The target was the beta subunit of an aromatic-ring-hydroxylating dioxygenase from Pseudomonadota.

Target sequence: MQMIDQDLHSLLLHHAVDRFNAAYAATLDDRRFNEWPECFVEDARYKVQARENFDRGLPLALLALESQGMLRDRIYGTSQTIYHGPYYTRHVVSPARITHAGEGTADDPIRAEANYAVFRTKPGSVSEVYQVGRYIDAFVNTDNGLKLQSRTCVYDSEMVLNSLIYPV

Starting antibody Fv: VH: QITLKESGPTLVKPTQTLTLTCTFSGFTPYPFKILDSWIRQPPGKALEWLASISQFGREIYNPSLKSRLTVTKDTSKNQVVLTMTNMDPVDTATYYCARAVLNMLLYWGQGTLVTVSS VL: DIQMTQSPSSLSTSVGDRVTITCRASQDIEDYVAWYQQKPGKAPKLLIYDASYLHSGVASRFSGSGSGTDFTFTISSLQPEDVATYFCQQTYTDVFTFGQGTKLEIK

Co-folded model of the target and the binder:
Amino acid sequence: MQMIDQDLHSLLLHHAVDRFNAAYAATLDDRRFNEWPECFVEDARYKVQARENFDRGLPLALLALESQGMLRDRIYGTSQTIYHGPYYTRHVVSPARITHAGEGTADDPIRAEANYAVFRTKPGSVSEVYQVGRYIDAFVNTDNGLKLQSRTCVYDSEMVLNSLIYPV
Amino acid sequence: QITLKESGPTLVKPTQTLTLTCTFSGFTPYPFKILDSWIRQPPGKALEWLASISQFGREIYNPSLKSRLTVTKDTSKNQVVLTMTNMDPVDTATYYCARAVLNMLLYWGQGTLVTVSS
Amino acid sequence: DIQMTQSPSSLSTSVGDRVTITCRASQDIEDYVAWYQQKPGKAPKLLIYDASYLHSGVASRFSGSGSGTDFTFTISSLQPEDVATYFCQQTYTDVFTFGQGTKLEIK
Repeated sequence: MQMIDQDLHSLLLHHAVDRFNAAYAATLDDRRFNEWPECFVEDARYKVQARENFDRGLPLALLALESQGMLRDRIYGTSQTIYHGPYYTRHVVSPARITHAGEGTADDPIRAEANYAVFRTKPGSVSEVYQVGRYIDAFVNTDNGLKLQSRTCVYDSEMVLNSLIYPV
Repeated sequence: QITLKESGPTLVKPTQTLTLTCTFSGFTPYPFKILDSWIRQPPGKALEWLASISQFGREIYNPSLKSRLTVTKDTSKNQVVLTMTNMDPVDTATYYCARAVLNMLLYWGQGTLVTVSS
Repeated sequence: DIQMTQSPSSLSTSVGDRVTITCRASQDIEDYVAWYQQKPGKAPKLLIYDASYLHSGVASRFSGSGSGTDFTFTISSLQPEDVATYFCQQTYTDVFTFGQGTKLEIK
């Protein structure tokens, strides 16, 4: 039954994206930062951008990385700075919405969105909001499962301090 | 709709090589992790996975049978081919092709019984 | 190399009875378990995926539960058409392994 097959494929696609987001969050929250670039394809893009700039189509972003190599360089640089003290993070990610059910190729990626909230906890302190926003994603299917071709993190706060120590 | 059909000999003599072809039709456009797989079942016995090939050409084999198996894919014909060498009467089984989507075997062929005897 | 140990190997019970079949994985596989029904002379049919999700078009009397290493498949009220062999599969790795199967019969 063709309609039953389409419904199943839609459910499985949502499921696969939700499992990706859970694993992505666990990778960061468990401080497995060397595994973070592996969530992306080699020529992937990662951007953290304030909502106002995103909504207006402005290019300004808190962070923009244009390749897996730049993601690895970012993680290496973070690990080498002594004034970035450790704190715990916790991602809470909503169920994903598939905005375009592409073929999962570079030319026709799967597009999805999800809300995120990241909390941080410094030793001896209460947990606080680190960043709240949404992921706007493009996924490509690989032998190792879904990988990001791009992730744009559109955050809601207009307070811009250069305090993004770890990826979101 | 996706359909799968196994084709090949139903009787094989000991020591001969078995070649089975699975023909796929009606592929969906949704890109998932796909493993096109061969599974066998001796009469009245458990299922045994033999080999898979991904949509990207990666081949995966049951370690206990790896030396006897080859899986290949012809995308122009929508076919996946299994070759199993040195057949023995204990290899008598129904051979299925199946498509695993996210490692779940969602689509199965009807199966073909292959008897190995002199 | 993940071993799936299924029990019982056979089960004979009455229409309307509750049926319980278990699978145990040799390592933690989270919820990566599928359950299949196979009627004589037919290819297997997926019933449950990810331990507890009912596949489309499958009757609500079928259910699954478990996580980690211990998994349970249940038929809440056995029907005559449920006579079949049932088996689990781990979906955790690309090296597929199955339980040995449970042959279900009606007394």

Every structure and binding outcome here came from prediction, with nothing measured at the bench.

## Candidate 1: H:F56N

We begin with H:F56N, which traded an aromatic ring in CDR-H2 for a small amide. (H: and L: mark the antibody's heavy and light chains, target residues have no prefix, and each chain is numbered sequentially.) The starting design, our first incumbent, could not be placed reliably on the target, so its contacts were unknown. The modelled interface deteriorated, and the candidate's position was too uncertain to say why.

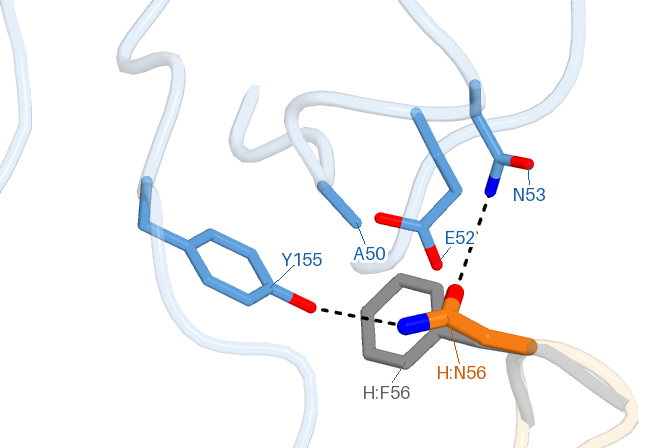
H:F56N near target A50, E52, N53 and Y155 (blue), with the old side chain gray, the new one orange and the old binder laid onto the new pose. These views use one predicted model apiece and draw its polar contacts as dashes; the discussion ignores those that don't recur across predictions.

## Candidate 2: L:D50P

L:D50P replaced a CDR-L2 aspartate, its partners unknown, with proline. The modelled interface deteriorated here too. Proline removes a charge and restricts the backbone, but no dependable pose showed whether either mattered.

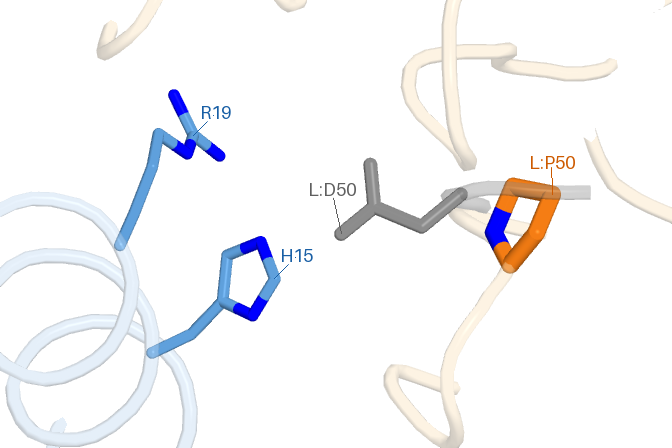
L:D50P with target H15 and R19.

## Candidate 3: L:Y32D

Over in CDR-L1, L:Y32D turned a tyrosine into a short, acidic side chain. The result was a deterioration of the modelled interface, with no trustworthy contacts before or after to explain it.

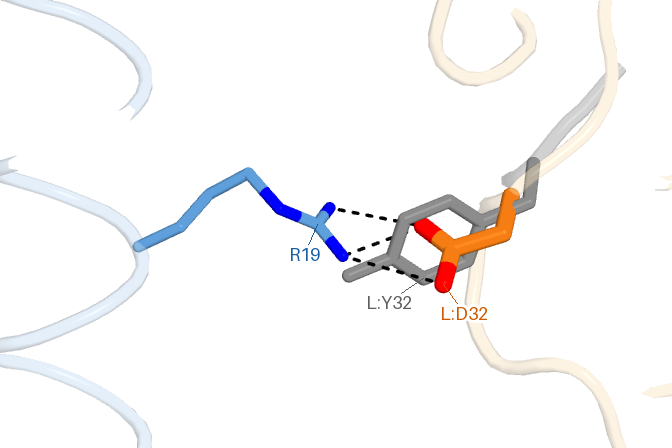
L:Y32D with target R19.

## Candidate 4: H:Y107N

H:Y107N removed a ring from CDR-H3 while keeping a group able to form hydrogen bonds. Against the incumbent, the modelled interface deteriorated. The ring may have been useful, though neither design had a settled position.

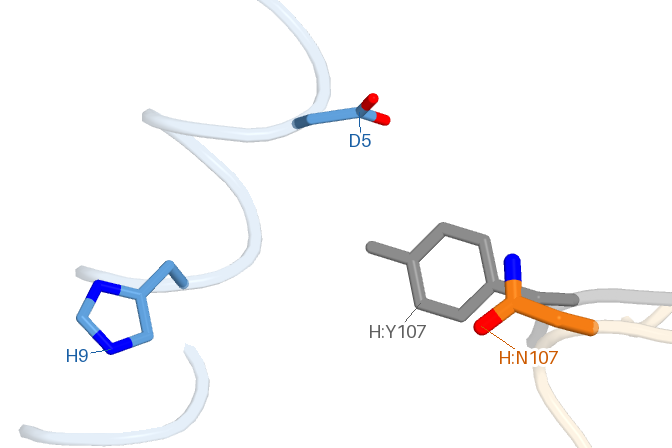
H:Y107N with target D5 and H9.

## Candidate 5: H:F56L

Back in CDR-H2, H:F56L exchanged phenylalanine for a smaller hydrophobic residue. The modelled interface deteriorated, and the pose stayed unresolved. Hydrophobicity alone was apparently no replacement for this ring.

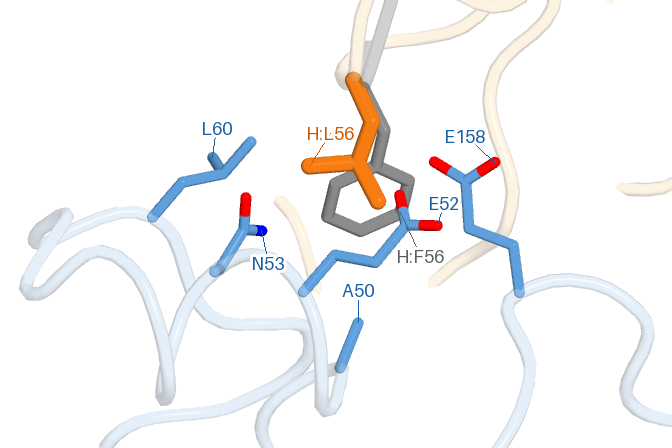
H:F56L near target A50, E52, N53, L60 and E158, with the old binder overlaid on the new pose.

## Candidate 6: H:Q55L

One position earlier, H:Q55L swapped a polar glutamine for leucine. Again the modelled interface deteriorated, for reasons the uncertain structures could not reveal.

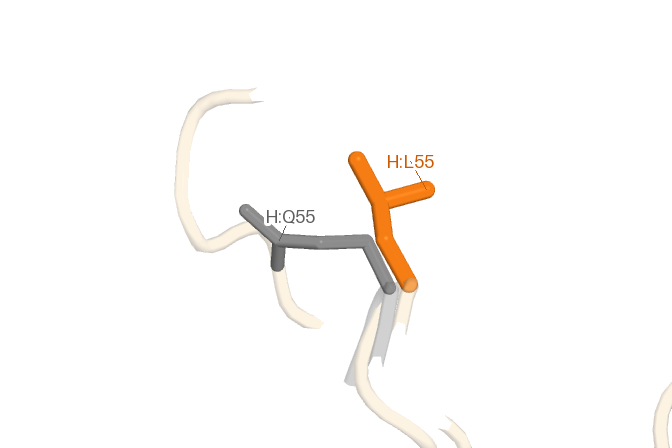
H:Q55L, with the old binder overlaid on the new pose and no target residue close enough to draw.

## Candidate 7: H:K33F and L:Y32T

Here two substitutions came together, both at residues without known contacts. H:K33F put a ring in place of a CDR-H1 charge, and L:Y32T took a ring out of CDR-L1. The modelled interface deteriorated, no clear pose emerged, and the blame could not be divided.

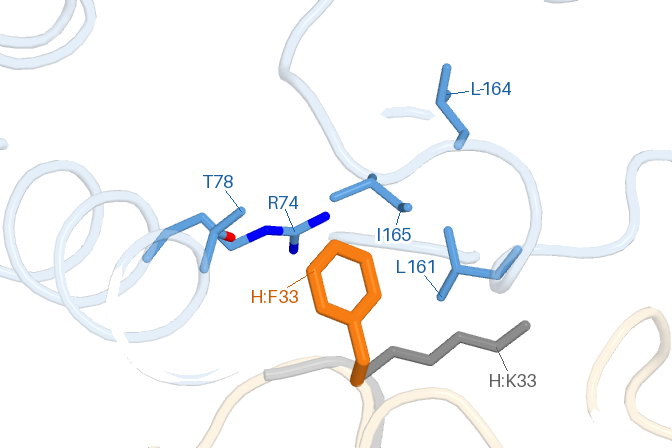
H:K33F near target R74, T78, L161, L164 and I165, with the old binder overlaid on the new pose.

## Candidate 8: H:F56K

H:F56K put a flexible, positively charged lysine where the CDR-H2 ring had been. As with asparagine and leucine, the modelled interface deteriorated, without reliable contacts to interpret. The starting design remained the incumbent.

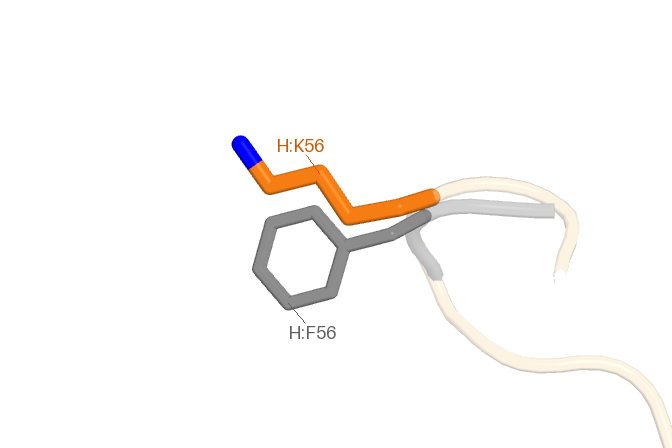
H:F56K, with the old binder overlaid on the new pose and no target residue within drawing range.

## Candidate 9: H:F32L

H:F32L changed a CDR-H1 phenylalanine, whose partners were likewise unknown, to leucine. The modelled interface improved greatly, and this candidate became the incumbent.

Now there was a pose we could read. H:L32 rested against H9, L12 and L13, a largely hydrophobic patch on a target helix. A branched leucine plausibly fitted among those side chains more easily than a broad, rigid ring.

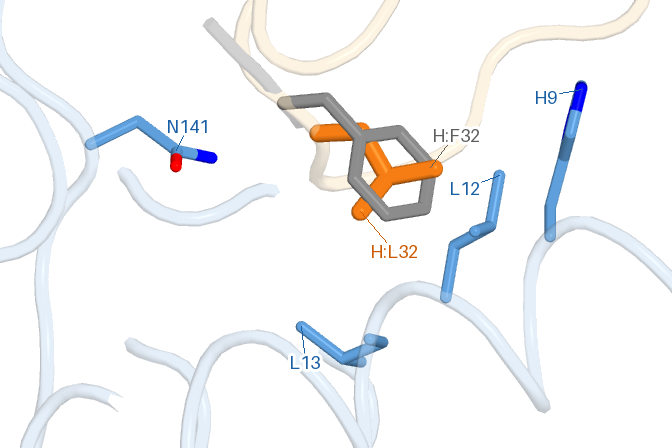
H:F32L with target H9, L12, L13 and N141.

## Candidate 10: H:F56K and H:R58K

H:F56K and H:R58K placed two lysines in CDR-H2. In the new incumbent, H:F56 lay across target N141, T142 and D143, where a strand runs into a loop, and H:R58 leaned on D143.

The modelled interface deteriorated sharply, and the antibody no longer had a dependable position. You might expect lysines to suit an aspartate, but charge apparently could not replace the flat packing surfaces of the ring and arginine's guanidinium group. Either substitution could have driven the loss, and neither was kept.

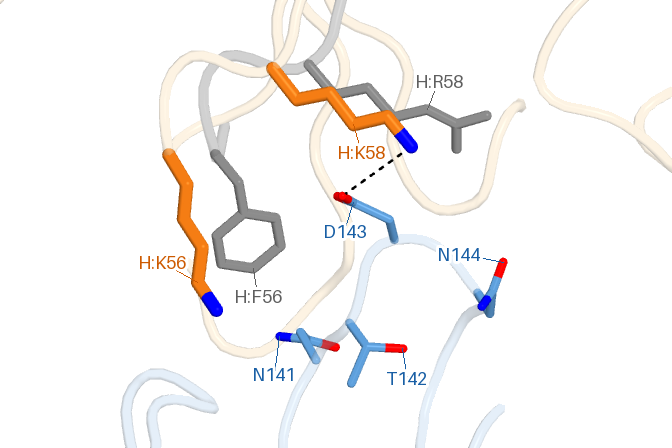
H:F56K and H:R58K with target N141, T142, D143 and N144.

## Candidate 11: L:H55L

L:H55L replaced a CDR-L2 histidine that sat against target L8. The modelled interface improved, and the substitution was carried forward.

The leucine kept that contact, and H:L106 now reached L8 as well. A nonpolar neighbour probably suited this target leucine better than a polar imidazole, allowing a small hydrophobic cluster that involved both antibody chains.

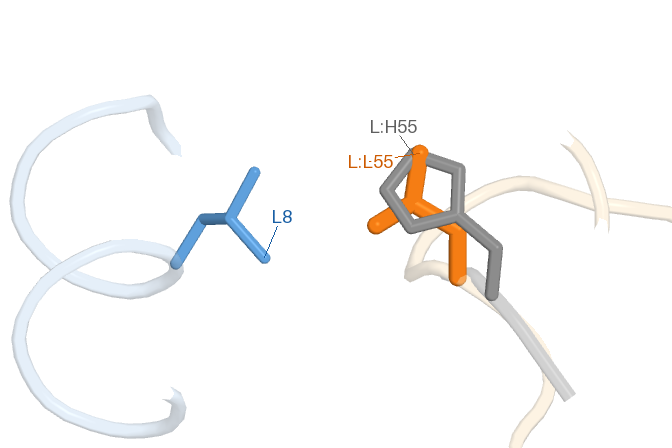
L:H55L with target L8.

## Candidate 12: H:P29Y and H:K33S

H:P29Y and H:K33S both fell in CDR-H1, where the proline had only grazed target E103 and the lysine had brushed N141, T142 and D143. A large deterioration of the modelled interface followed, so the incumbent stood.

The tyrosine made fuller contact with E103, while the serine stayed lightly against N141 and T142. Elsewhere, however, both H:L32 and H:Y107 lost their packing against target H9. The pair may have reshaped CDR-H1 and loosened its seat on the helix, although their separate effects were unknown.

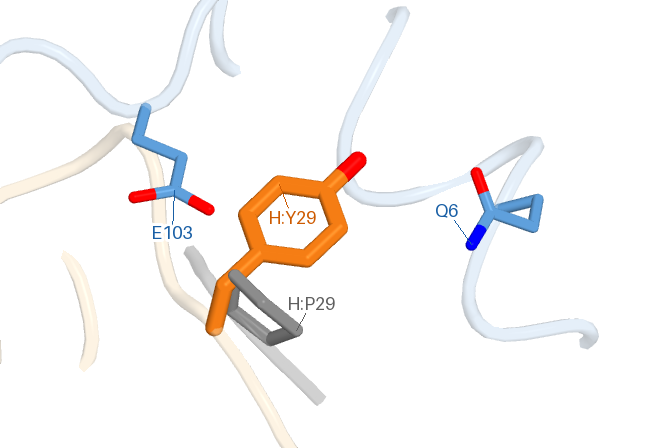
H:P29Y with target Q6 and E103.

## Candidate 13: H:Y30V and H:V101I

H:Y30V shrank a CDR-H1 residue that lay against target H9, while H:V101I lengthened a CDR-H3 residue that scarcely reached L12. With the pair, the modelled interface improved greatly, giving a new incumbent.

Both new side chains met H9. The backbone hydrogen bond from H:P31 to N141 gave way to bonds from the backbones of H:L32 and H:K33, and H:Y107 gained a hydrogen bond to D5. Meanwhile H:L32 let go of H9, and H:L106 of L8. Two compact, branched residues around H9 may have let the loops settle into better hydrogen bonding, but the credit belonged to the pair.

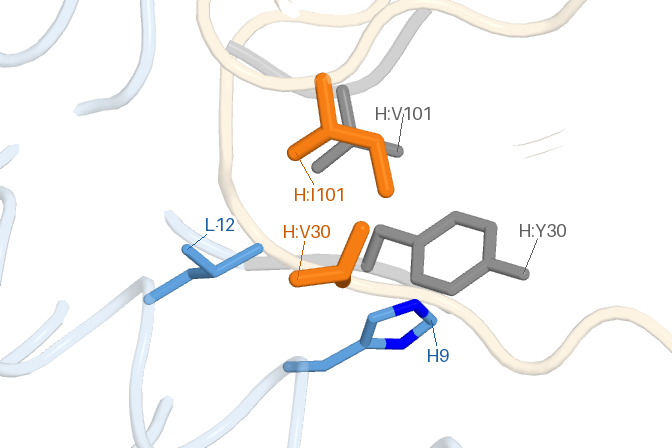
H:Y30V and H:V101I with target H9 and L12.

## Candidate 14: H:F56R and L:F96H

H:F56R replaced the ring covering target N141, T142 and D143, and L:F96H changed a CDR-L3 residue with no persistent target contact. The modelled interface deteriorated, and both were left behind.

The arginine did form a salt bridge with D143 and a hydrogen bond to the backbone of N141, while the histidine found no lasting partner on the target. Those polar bonds perhaps failed to repay the lost packing, consistent with the other replacements of H:F56, though an indirect cost from L:F96H remained possible.

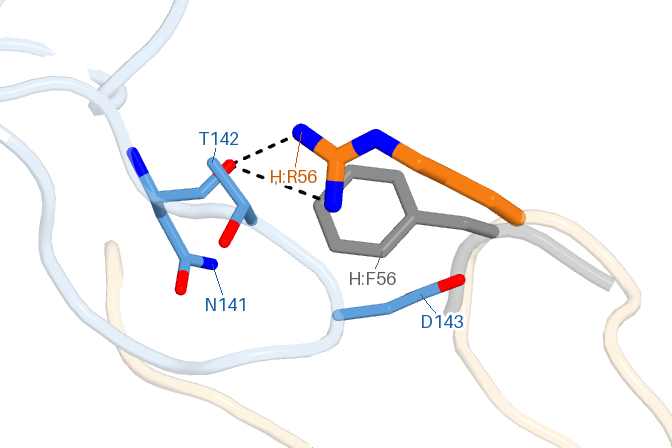
H:F56R with target N141, T142 and D143.

## Candidate 15: H:L32F

H:L32F restored the original phenylalanine where leucine had been touching target L12 and L13 and bonding to N141 through its backbone. The modelled interface deteriorated, so leucine stayed.

The ring contacted H9, L12 and L13, but this position's backbone bond was lost, and H:P31 bonded to N141 instead. Packing on E103 passed from H:P31 to H:P29. H:K33 gained a hydrogen bond to the backbone of D143, while H:R58 lost both its own bond to that backbone and its salt bridge. So the ring could be accommodated, but its bulk seemed to shift the surrounding polar network.

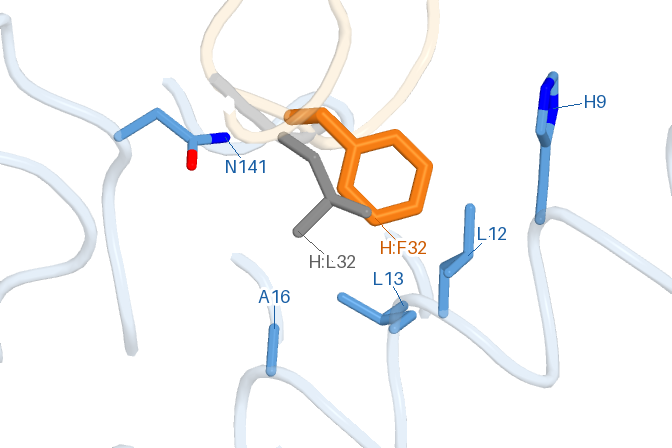
H:L32F with target H9, L12, L13, A16 and N141.

## What the predictions favored

The best design overall was candidate 13, carrying H:Y30V, H:F32L, H:V101I and L:H55L. Its modelled interface was confidently placed and greatly improved over the start.

Its sequence: VH: QITLKESGPTLVKPTQTLTLTCTFSGFTPVPLKILDSWIRQPPGKALEWLASISQFGREIYNPSLKSRLTVTKDTSKNQVVLTMTNMDPVDTATYYCARAILNMLLYWGQGTLVTVSS VL: DIQMTQSPSSLSTSVGDRVTITCRASQDIEDYVAWYQQKPGKAPKLLIYDASYLLSGVASRFSGSGSGTDFTFTISSLQPEDVATYFCQQTYTDVFTFGQGTKLEIK

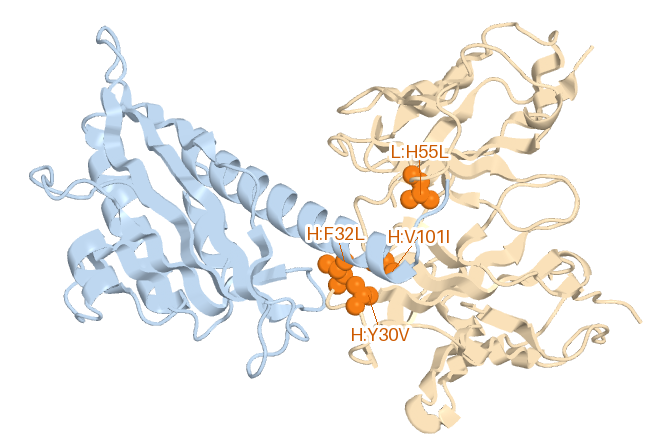
The whole final complex, with the target pale blue, the binder pale orange and the side chains that differ from the start as orange spheres.

So what did this target want? Along its helical face, the predictions favored compact aliphatic side chains: H:L32 against L12 and L13, L:L55 against L8, and, as a pair, H:V30 and H:I101 around H9. H:P31 and H:L102 extended that packing, and H:Y107 added hydrogen bonds to D5 and H9.

At N141 through D143, they favored the aromatic H:F56, flanked by backbone bonds from H:L32 and H:K33 to N141 and by H:S54 and H:R58 bonding to D143. On the light-chain side, the acidic L:D31 and L:D50 paired with R19, while L:Y32 lay against R19 and L:Y49 and L:Y53 against H15. Several of these contacts were never tested by substitution.

The predictions disfavored phenylalanine in place of H:L32, every tested replacement of H:F56, and H:P29Y combined with H:K33S. Less certainly, since those candidates lacked reliable poses, they also disfavored giving up L:Y32, L:D50, H:Q55 or H:Y107. Above all, they favored snug hydrophobic packing on the helix that left the bonds to N141 and D143 intact.